# A nanobody against a cyanobacterial GIY-YIG nuclease family protein

The surface this nanobody covers combines helices, loops and a little strand, with greasy patches lying among basic side chains. It belongs to the target, a GIY-YIG nuclease family protein from Cyanophyceae, possibly a single domain of it.

Target sequence: MKSGIFAVVNIGRLRLYVGEPCRIKERWSPILAQLEGGQCRHAALQMEWNKYEGNRKVTFHTASDLKKETTLIRYKQLLKDLQTT

Starting nanobody: EVQLLESGGGLVQPGGSLRLSCAASGRTSDIDLMAWFRQAPGKERELVSEIFDNGRTNYADSVKGRFTISRDNSKNTLYLQMNSLKPEDTAVYYCNAISLPDYELRSYWGQGTLVTVSS

The two are predicted to dock like this:
Amino acid sequence: MKSGIFAVVNIGRLRLYVGEPCRIKERWSPILAQLEGGQCRHAALQMEWNKYEGNRKVTFHTASDLKKETTLIRYKQLLKDLQTT
Amino acid sequence: EVQLLESGGGLVQPGGSLRLSCAASGRTSDIDLMAWFRQAPGKERELVSEIFDNGRTNYADSVKGRFTISRDNSKNTLYLQMNSLKPEDTAVYYCNAISLPDYELRSYWGQGTLVTVSS
Repeated sequence: MKSGIFAVVNIGRLRLYVGEPCRIKERWSPILAQLEGGQCRHAALQMEWNKYEGNRKVTFHTASDLKKETTLIRYKQLLKDLQTT
Repeated sequence: EVQLLESGGGLVQPGGSLRLSCAASGRTSDIDLMAWFRQAPGKERELVSEIFDNGRTNYADSVKGRFTISRDNSKNTLYLQMNSLKPEDTAVYYCNAISLPDYELRSYWGQGTLVTVSS
């Protein structure tokens, strides 16, 4: 489904670009499992996850808004997703 | 696979400067976040600075205004310019990279480079 909006998972200061809402299960669920299991000890994302005790927030944005973001992990995937329509 | 190699550490007097380098090799196009961490004796490893693939940066409060992170994509090298060094900056500094090419989190670490700030 092409909605013109894109999901971001926010963990403290870190913002992970996921993709259109239909990509959340595919792209976020594996990372969530890794973070819940503590599998990436010492990685910046795992440390932020632990600091916030696993709290996260899903937010939705236009492509234009995401290009203005100050801190976005997987920004290159946004660019790829925009090329593949 | 990504390999990281730090250099540029050493002994410096308070108020001095050092520039750390981290050369990245391997599948460097898969890197999504690079960072400098440091670990002082008897302390936990802590984030110093980070740089995102879109070029945005972040700094720990204790180093803001003194340290500058930068990246040269043509050389696949991450830098940390450290100015106005203090004894409390003494630590082993580590380069870290995070990669999520298939949305599976991977983390890579260098061996570390020692910075000693002492008179």

Numbering runs sequentially along each chain rather than following an antibody scheme. Nothing here is measured: every structure and every effect on binding is a prediction. Each design is made from, and compared with, the best so far, called the incumbent. Mutations always refer to the binder.

## CDR2 and the neighbouring loops

Do N54R and L105I together strengthen or weaken the complex? They are predicted to strengthen it, and this design becomes the incumbent. In CDR2, Asn54 rests only on the target's Tyr75, whereas the longer Arg54 also reaches Thr70 and hydrogen bonds to the backbone of Lys67 and Glu69. In CDR3, Ile105 keeps leucine's backbone hydrogen bond to the target's Gln34 and its packing on Cys40 and Leu45, adding packing on Ile31, Gln34 and Leu35. Both mutations plausibly help, but neither can be credited alone.

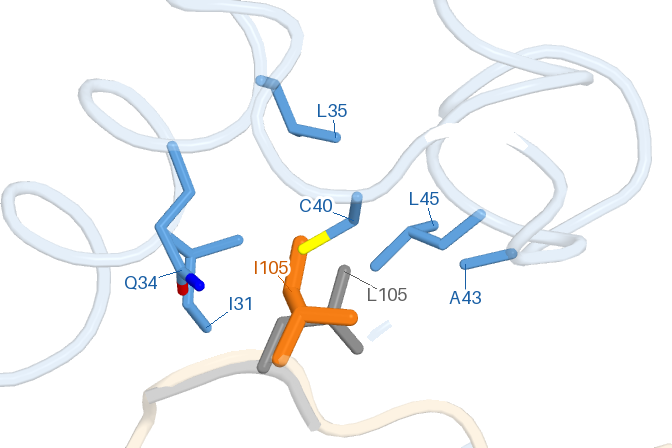
L105I among the target's Ile31, Gln34, Leu35, Cys40 and Leu45, with the old side chain gray, the new one orange and target residues blue. Each close-up shows one of several predicted models, with close polar atoms joined by dashes; the text goes by what most predictions agree on, which may be fewer bonds.

Should you prioritize a design carrying I31V and E50S? No, predicted binding falls sharply. In the incumbent, Ile31 of CDR1 hydrogen bonds through its backbone to the target's Lys76, and Glu50 of CDR2 forms a salt bridge with the target's Arg13. The variant has no reliable placement on the target. Serine cannot replace that charge pair, a likely cost, though valine may contribute too.

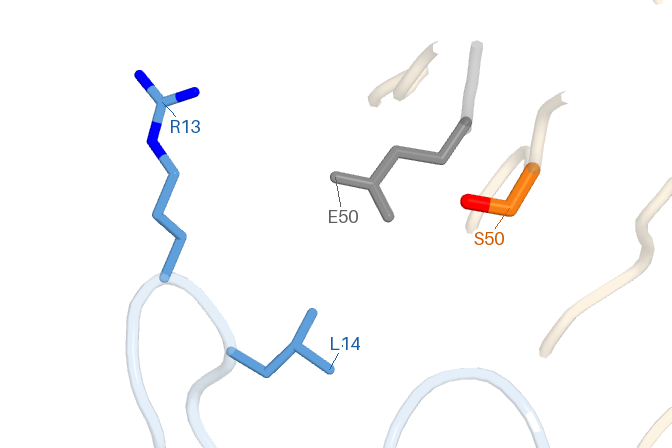
E50S beside the target's Arg13 and Leu14.

## Along CDR3

Does the L100V variant outperform the incumbent? No, it is predicted to do far worse. Leu100 packs against the target's Ile31 and Arg74 and makes a backbone hydrogen bond to Arg74. With valine, no dependable complex emerges. Valine is also hydrophobic, but it is shorter and branches next to the backbone, so reach and shape seem to matter here.

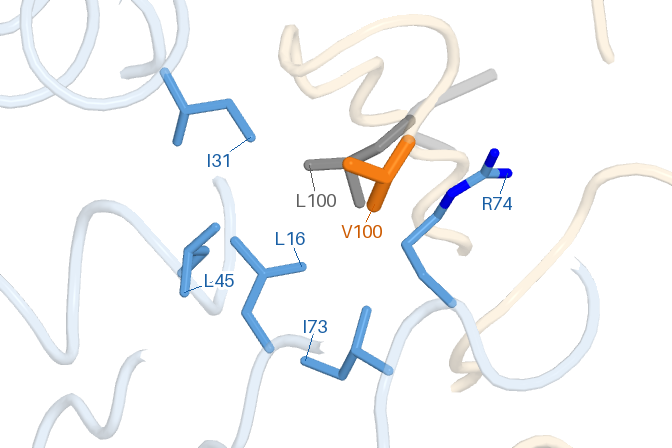
L100V, laid onto the earlier design's pose, near the target's Leu16, Ile31, Leu45 and Arg74.

Would you rate P101V with Y103G as positive, negative or null for affinity? Strongly negative, by prediction. Position 101 only grazes the target's Arg74 either way. Tyr103 lies against the target's Arg27, Ile31 and Gln77, and glycine trades all that for a backbone hydrogen bond to Gln34. The binder's Ile105 also loses the target's Leu45. The missing ring is the obvious suspect, although removing proline may loosen the loop as well.

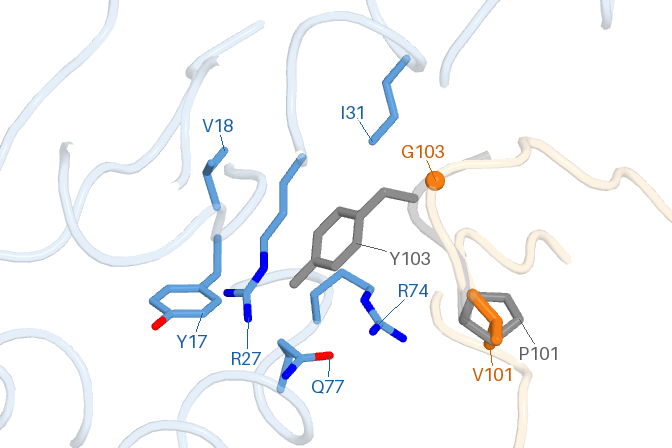
Y103G and P101V with the target's Arg27, Ile31, Arg74 and Gln77.

How does I105N affect recognition of the target? Modelled recognition suffers badly. Asn105 hydrogen bonds to the target's Gln34 and touches Cys40 and Arg41, but gives up isoleucine's packing on Ile31, Leu35 and Leu45. CDR1 also loses a backbone hydrogen bond to the target's Lys76. A polar amide appears to be a poor substitute on this greasy patch.

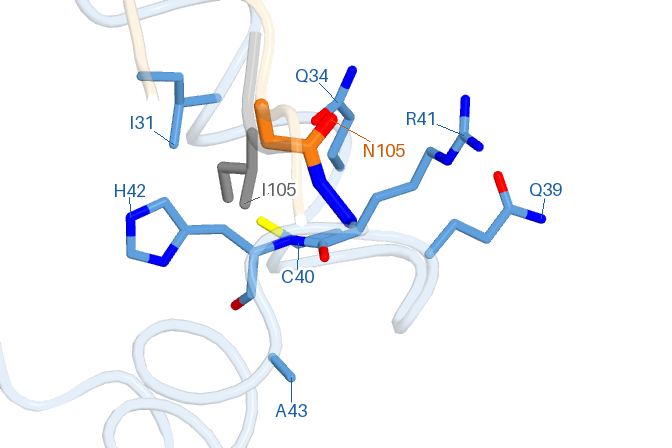
I105N near the target's Ile31, Gln34, Cys40 and Arg41.

## Around the target's Ala44 and Arg74

Does L33F make the association less stable? No, predicted stability is about the same, and the incumbent stays. Leu33 in CDR1 just brushes the target's Leu14, Ala44 and Ile73, while phenylalanine packs against all three. There seems to be room for a ring, but the contacts do not explain why it brings no gain.

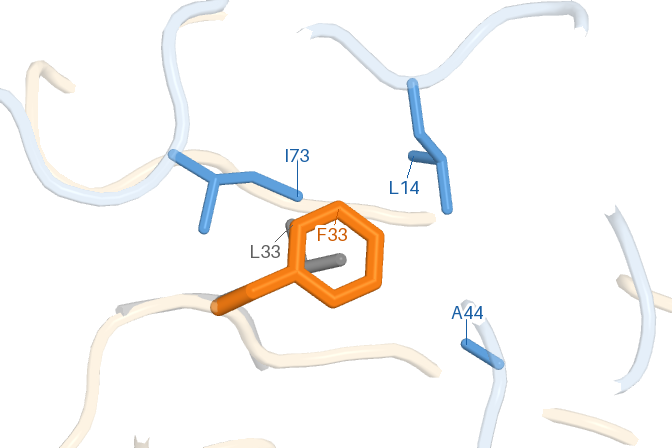
L33F facing the target's Leu14, Ala44 and Ile73.

Does I98S strengthen or weaken the complex? It is expected to weaken it. Ile98 in CDR3 sits on the target's Ala44, whereas serine touches His42. Other contacts rearrange: the binder's Asp32 swaps its salt bridge with the target's Arg74 for a hydrogen bond to that residue's backbone, and the binder's Ile31 and Ile105 lose their backbone hydrogen bonds. A nonpolar side chain here may help seat the surrounding loops.

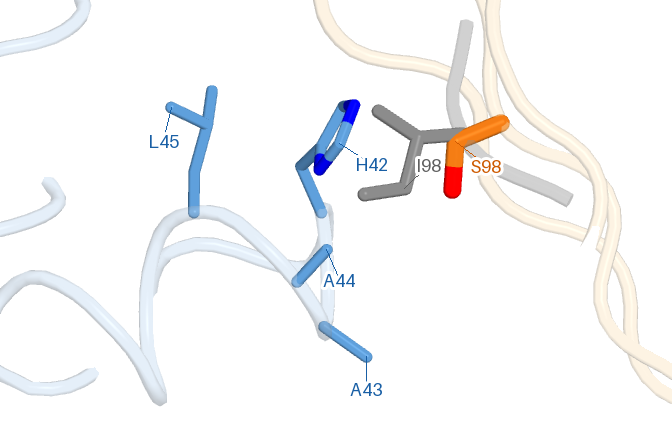
I98S beside the target's His42, Ala43, Ala44 and Leu45.

Is a design with L100Y and I105L worth prioritizing? No, computed binding drops steeply. No convincing pose remains to compare with Leu100's hold on the target's Ile31 and Arg74, or Ile105's on the patch around Leu35. The starting design docks with leucine at 105, so suspicion falls on the bulky Tyr100, though it is not tested alone.

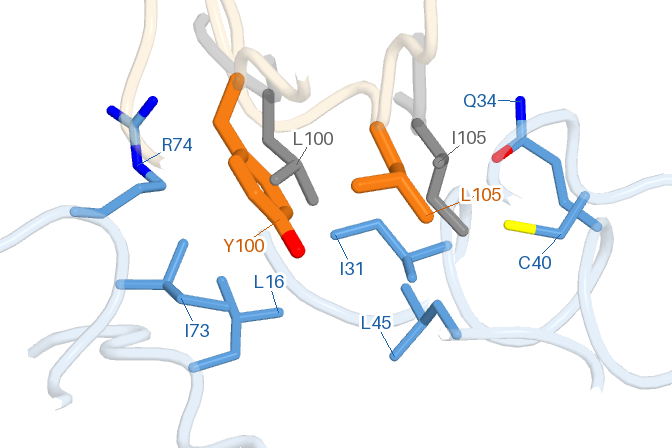
L100Y and I105L with the target's Ile31, Gln34, Cys40, Leu45 and Arg74.

Does the variant with R54S and L100E beat the incumbent? No, it underperforms in the prediction. Ser54 keeps to the target's Thr70, hydrogen bonding to its backbone, and loses arginine's contacts with Lys67, Glu69 and Tyr75. Glu100 forms a salt bridge with the target's Arg74 but leaves Ile31. The pose shifts, and the binder's Asp32 loses its own bridge to Arg74. The new charge pair may simply replace the old one, and either mutation could account for the decline.

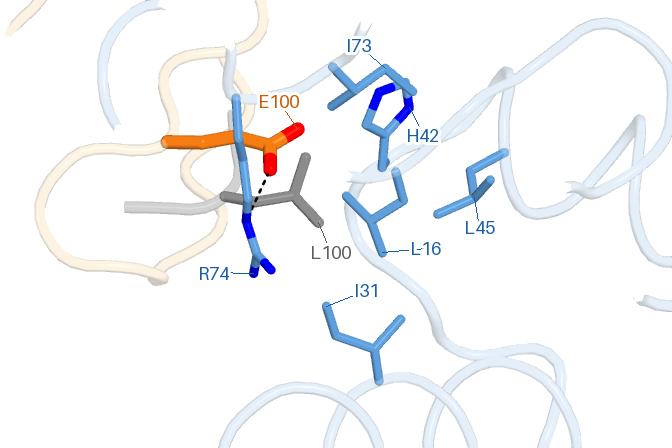
L100E near the target's Ile31, Ile73 and Arg74.

## Beside the target's Pro30 and Gln34

Is E104I positive, negative or null for affinity? Positive, according to the prediction, and this design becomes the incumbent, keeping N54R and L105I. Glu104 in CDR3 skims the target's Ile31 and Gln34, and isoleucine skims Pro30 and Gln34. Such light contacts do not explain the gain. Removing a charge beside a partly nonpolar helix may help, as may a change in the loop's preferred shape.

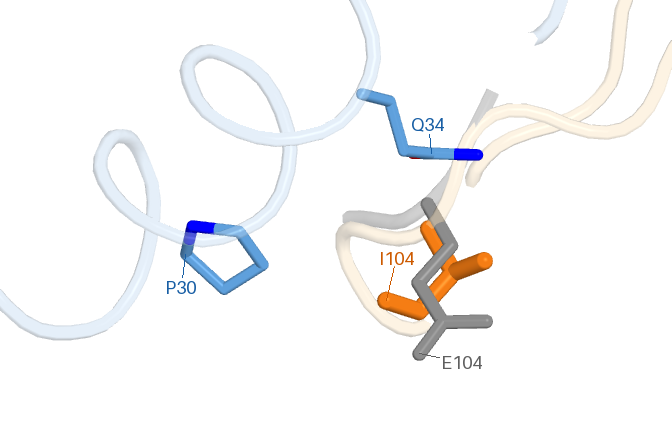
E104I next to the target's Pro30 and Gln34.

What does I105N do to recognition now that Ile104 is its neighbour? Predicted recognition again suffers greatly. Of isoleucine's contacts with the target's Ile31, Gln34, Leu35 and Cys40, asparagine keeps only packing on Gln34. The binder's Phe37 and Arg45 also leave the target's His42, and its Phe52 leaves Leu14. The same result in both backgrounds supports a need for nonpolar packing at 105.

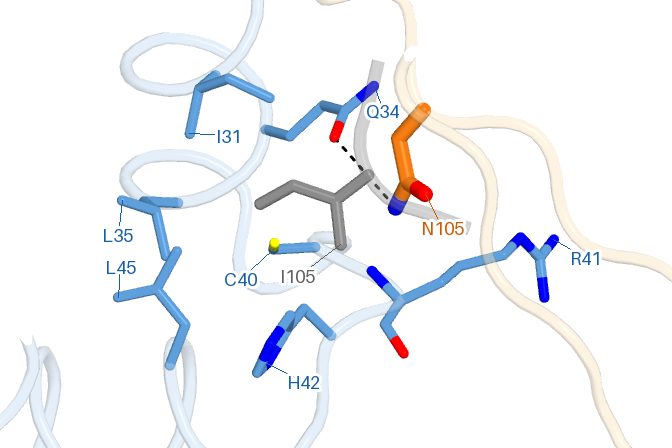
I105N amid the target's Ile31, Gln34, Leu35, Cys40 and His42.

## Across the three binding loops

Do D32S and R54K make the association less stable? Yes, much less stable in the model, with no trustworthy pose. Asp32 in CDR1 pairs with the target's Arg74, which neutral serine cannot do. Lysine keeps the charge of Arg54 but lacks the broad guanidinium group, well suited to bonding with the backbone of the target's Lys67 and Glu69. Designs with asparagine or serine at 54 still dock, which points toward Asp32 without proving it.

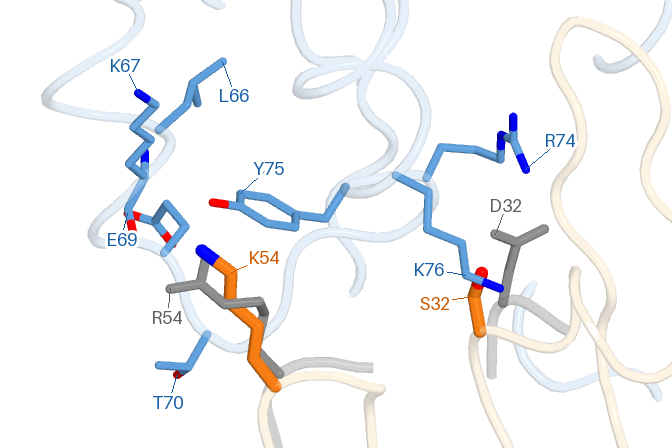
D32S and R54K, laid onto the earlier design's pose, with the target's Lys67, Glu69, Arg74 and Tyr75.

Does I98V strengthen or weaken the complex? Neither, as far as the prediction shows, so Ile98 stays. In this incumbent it packs on the target's Ala43, while valine only grazes Ala44. Taken with the serine design, this suggests that nonpolar character matters more here than the extra carbon.

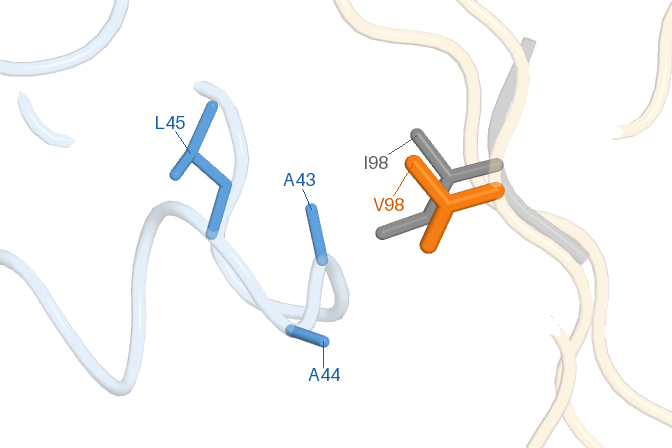
I98V beside the target's Ala43, Ala44 and Leu45.

Would you put F52L with N96S high on a list of binders to make? Better not, as expected binding falls a long way. Phe52 in CDR2 covers the target's Leu14, Thr71 and Ile73, while Asn96 at the base of CDR3 has no consistent target contact. The variant cannot be placed with confidence. Leucine may fill the ring's space poorly, but Asn96 could also be supporting the loop from within.

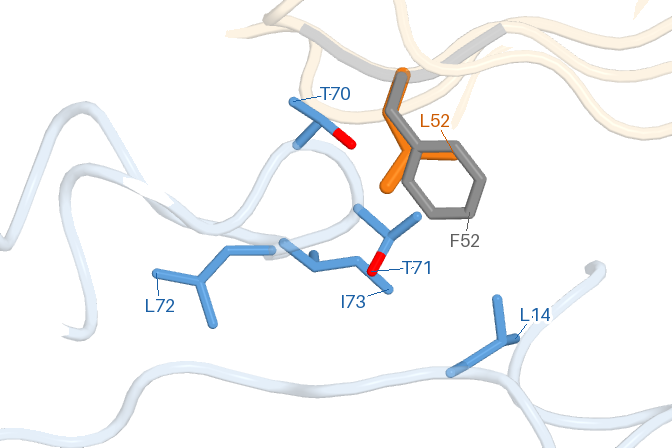
F52L, laid onto the earlier design's pose, by the target's Leu14, Thr71 and Ile73.

## CDR3 against the target's helices

Is it fair to say that Y103D with S107Y outperforms the incumbent? No, it is predicted to fall far short, and no credible pose is found. Aspartate might seem a partner for the target's Arg27, but it removes the ring that spans Arg27, Ile31 and Gln77. Meanwhile tyrosine adds bulk at 107, where serine hardly meets the target's Ala43. Either could disrupt the fit.

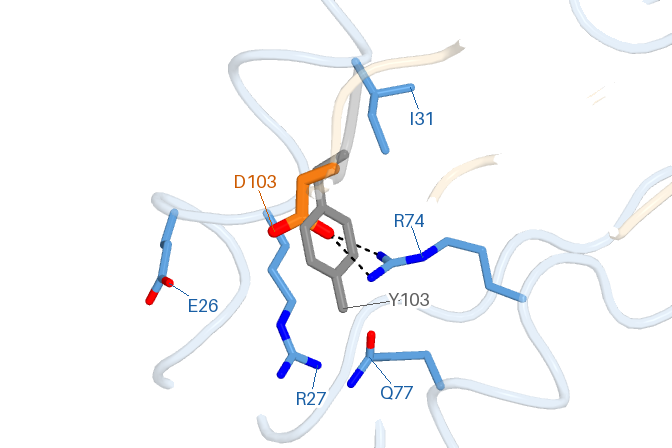
Y103D near the target's Glu26, Arg27, Ile31 and Gln77.

How would you rate I31L with Y103P for affinity? Heavily negative, on the computed result. Leu31 in CDR1 loses the backbone hydrogen bond to the target's Lys76. Pro103 touches the target's Arg27 and Pro30 and makes a backbone hydrogen bond with its Ile31, but lacks tyrosine's packing on Ile31 and Gln77. The binder's Asp32 also loses its salt bridge to the target's Arg74. Every design lacking Tyr103 fares much worse, though each carries another mutation.

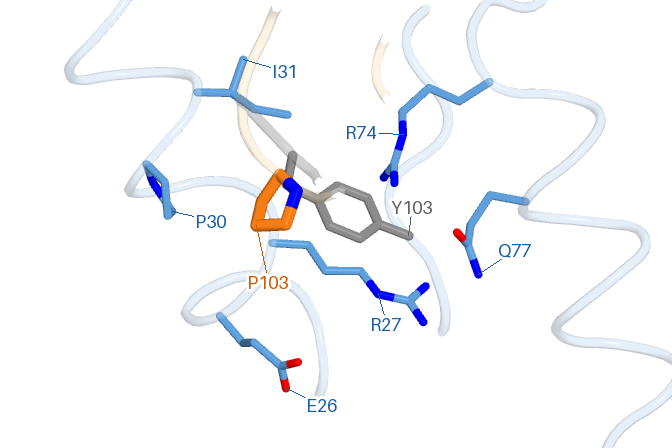
Y103P with the target's Arg27, Pro30, Ile31 and Gln77.

What effect does I105Y have on recognition? It suffers in the prediction, though less than with asparagine. Tyrosine leaves the target's Ile31, Gln34, Leu35 and Cys40 to pack on His42 and Leu45 and hydrogen bond to the His42 backbone. The binder's Phe37 and Arg45 lose their contacts with that histidine. The ring seems too large for isoleucine's niche and may displace useful neighbours.

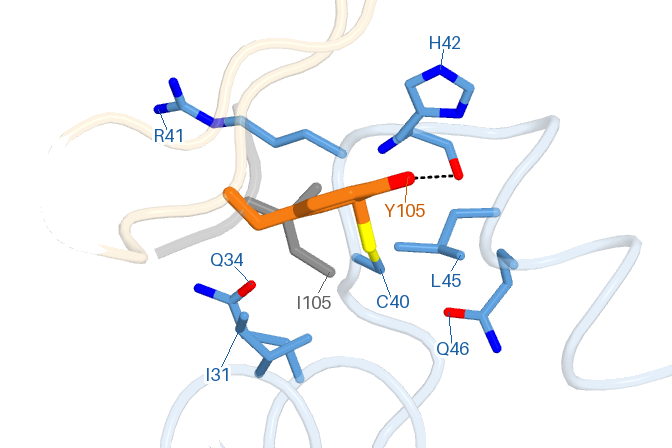
I105Y among the target's Gln34, Cys40, His42 and Leu45.

## The interface as a whole

The best design carries N54R, E104I and L105I. It is predicted to bind far better than the starting nanobody, with moderate confidence in the modelled interface.

Final nanobody: EVQLLESGGGLVQPGGSLRLSCAASGRTSDIDLMAWFRQAPGKERELVSEIFDRGRTNYADSVKGRFTISRDNSKNTLYLQMNSLKPEDTAVYYCNAISLPDYIIRSYWGQGTLVTVSS

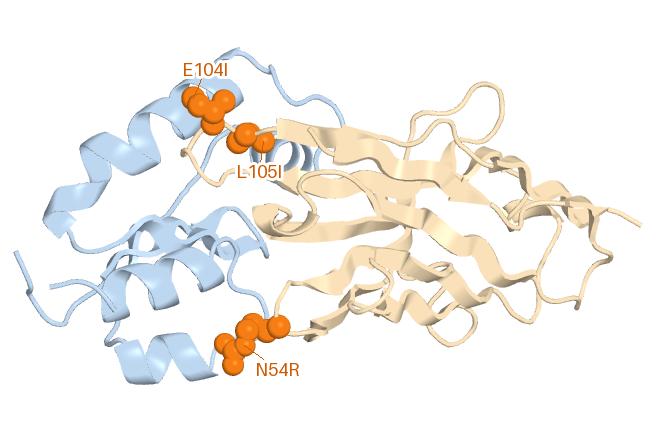
The final complex, with the target pale blue, the binder pale orange and side chains that differ from the start shown as orange spheres.

The predictions favor closely fitted nonpolar side chains in CDR3. The clearest cases are leucine at 100, against the target's Arg74, and isoleucine at 105, against its Ile31, Gln34, Leu35 and Cys40. Position 98 accepts isoleucine or valine, and 104 prefers isoleucine to glutamate despite little contact.

With less certainty, because these mutations come in pairs, they favor keeping Tyr103 across the target's Arg27, Ile31 and Gln77, and Phe52 over its Leu14, Thr71 and Ile73. The same caveat covers the binder's Asp32 and Glu50, which pair with the target's Arg74 and Arg13, its Arg54, which reaches the backbone of Lys67 and Glu69, and its Ile31, whose backbone bonds to Lys76.

What the predictions disfavor is a small polar residue at 98 or 105, a shorter side chain at 100, tyrosine at 105, and probably the loss of either aromatic ring or either salt bridge. A new contact is not enough by itself: in these models, the target rewards additions that leave the existing packing and charge pairs in place, and even then not always.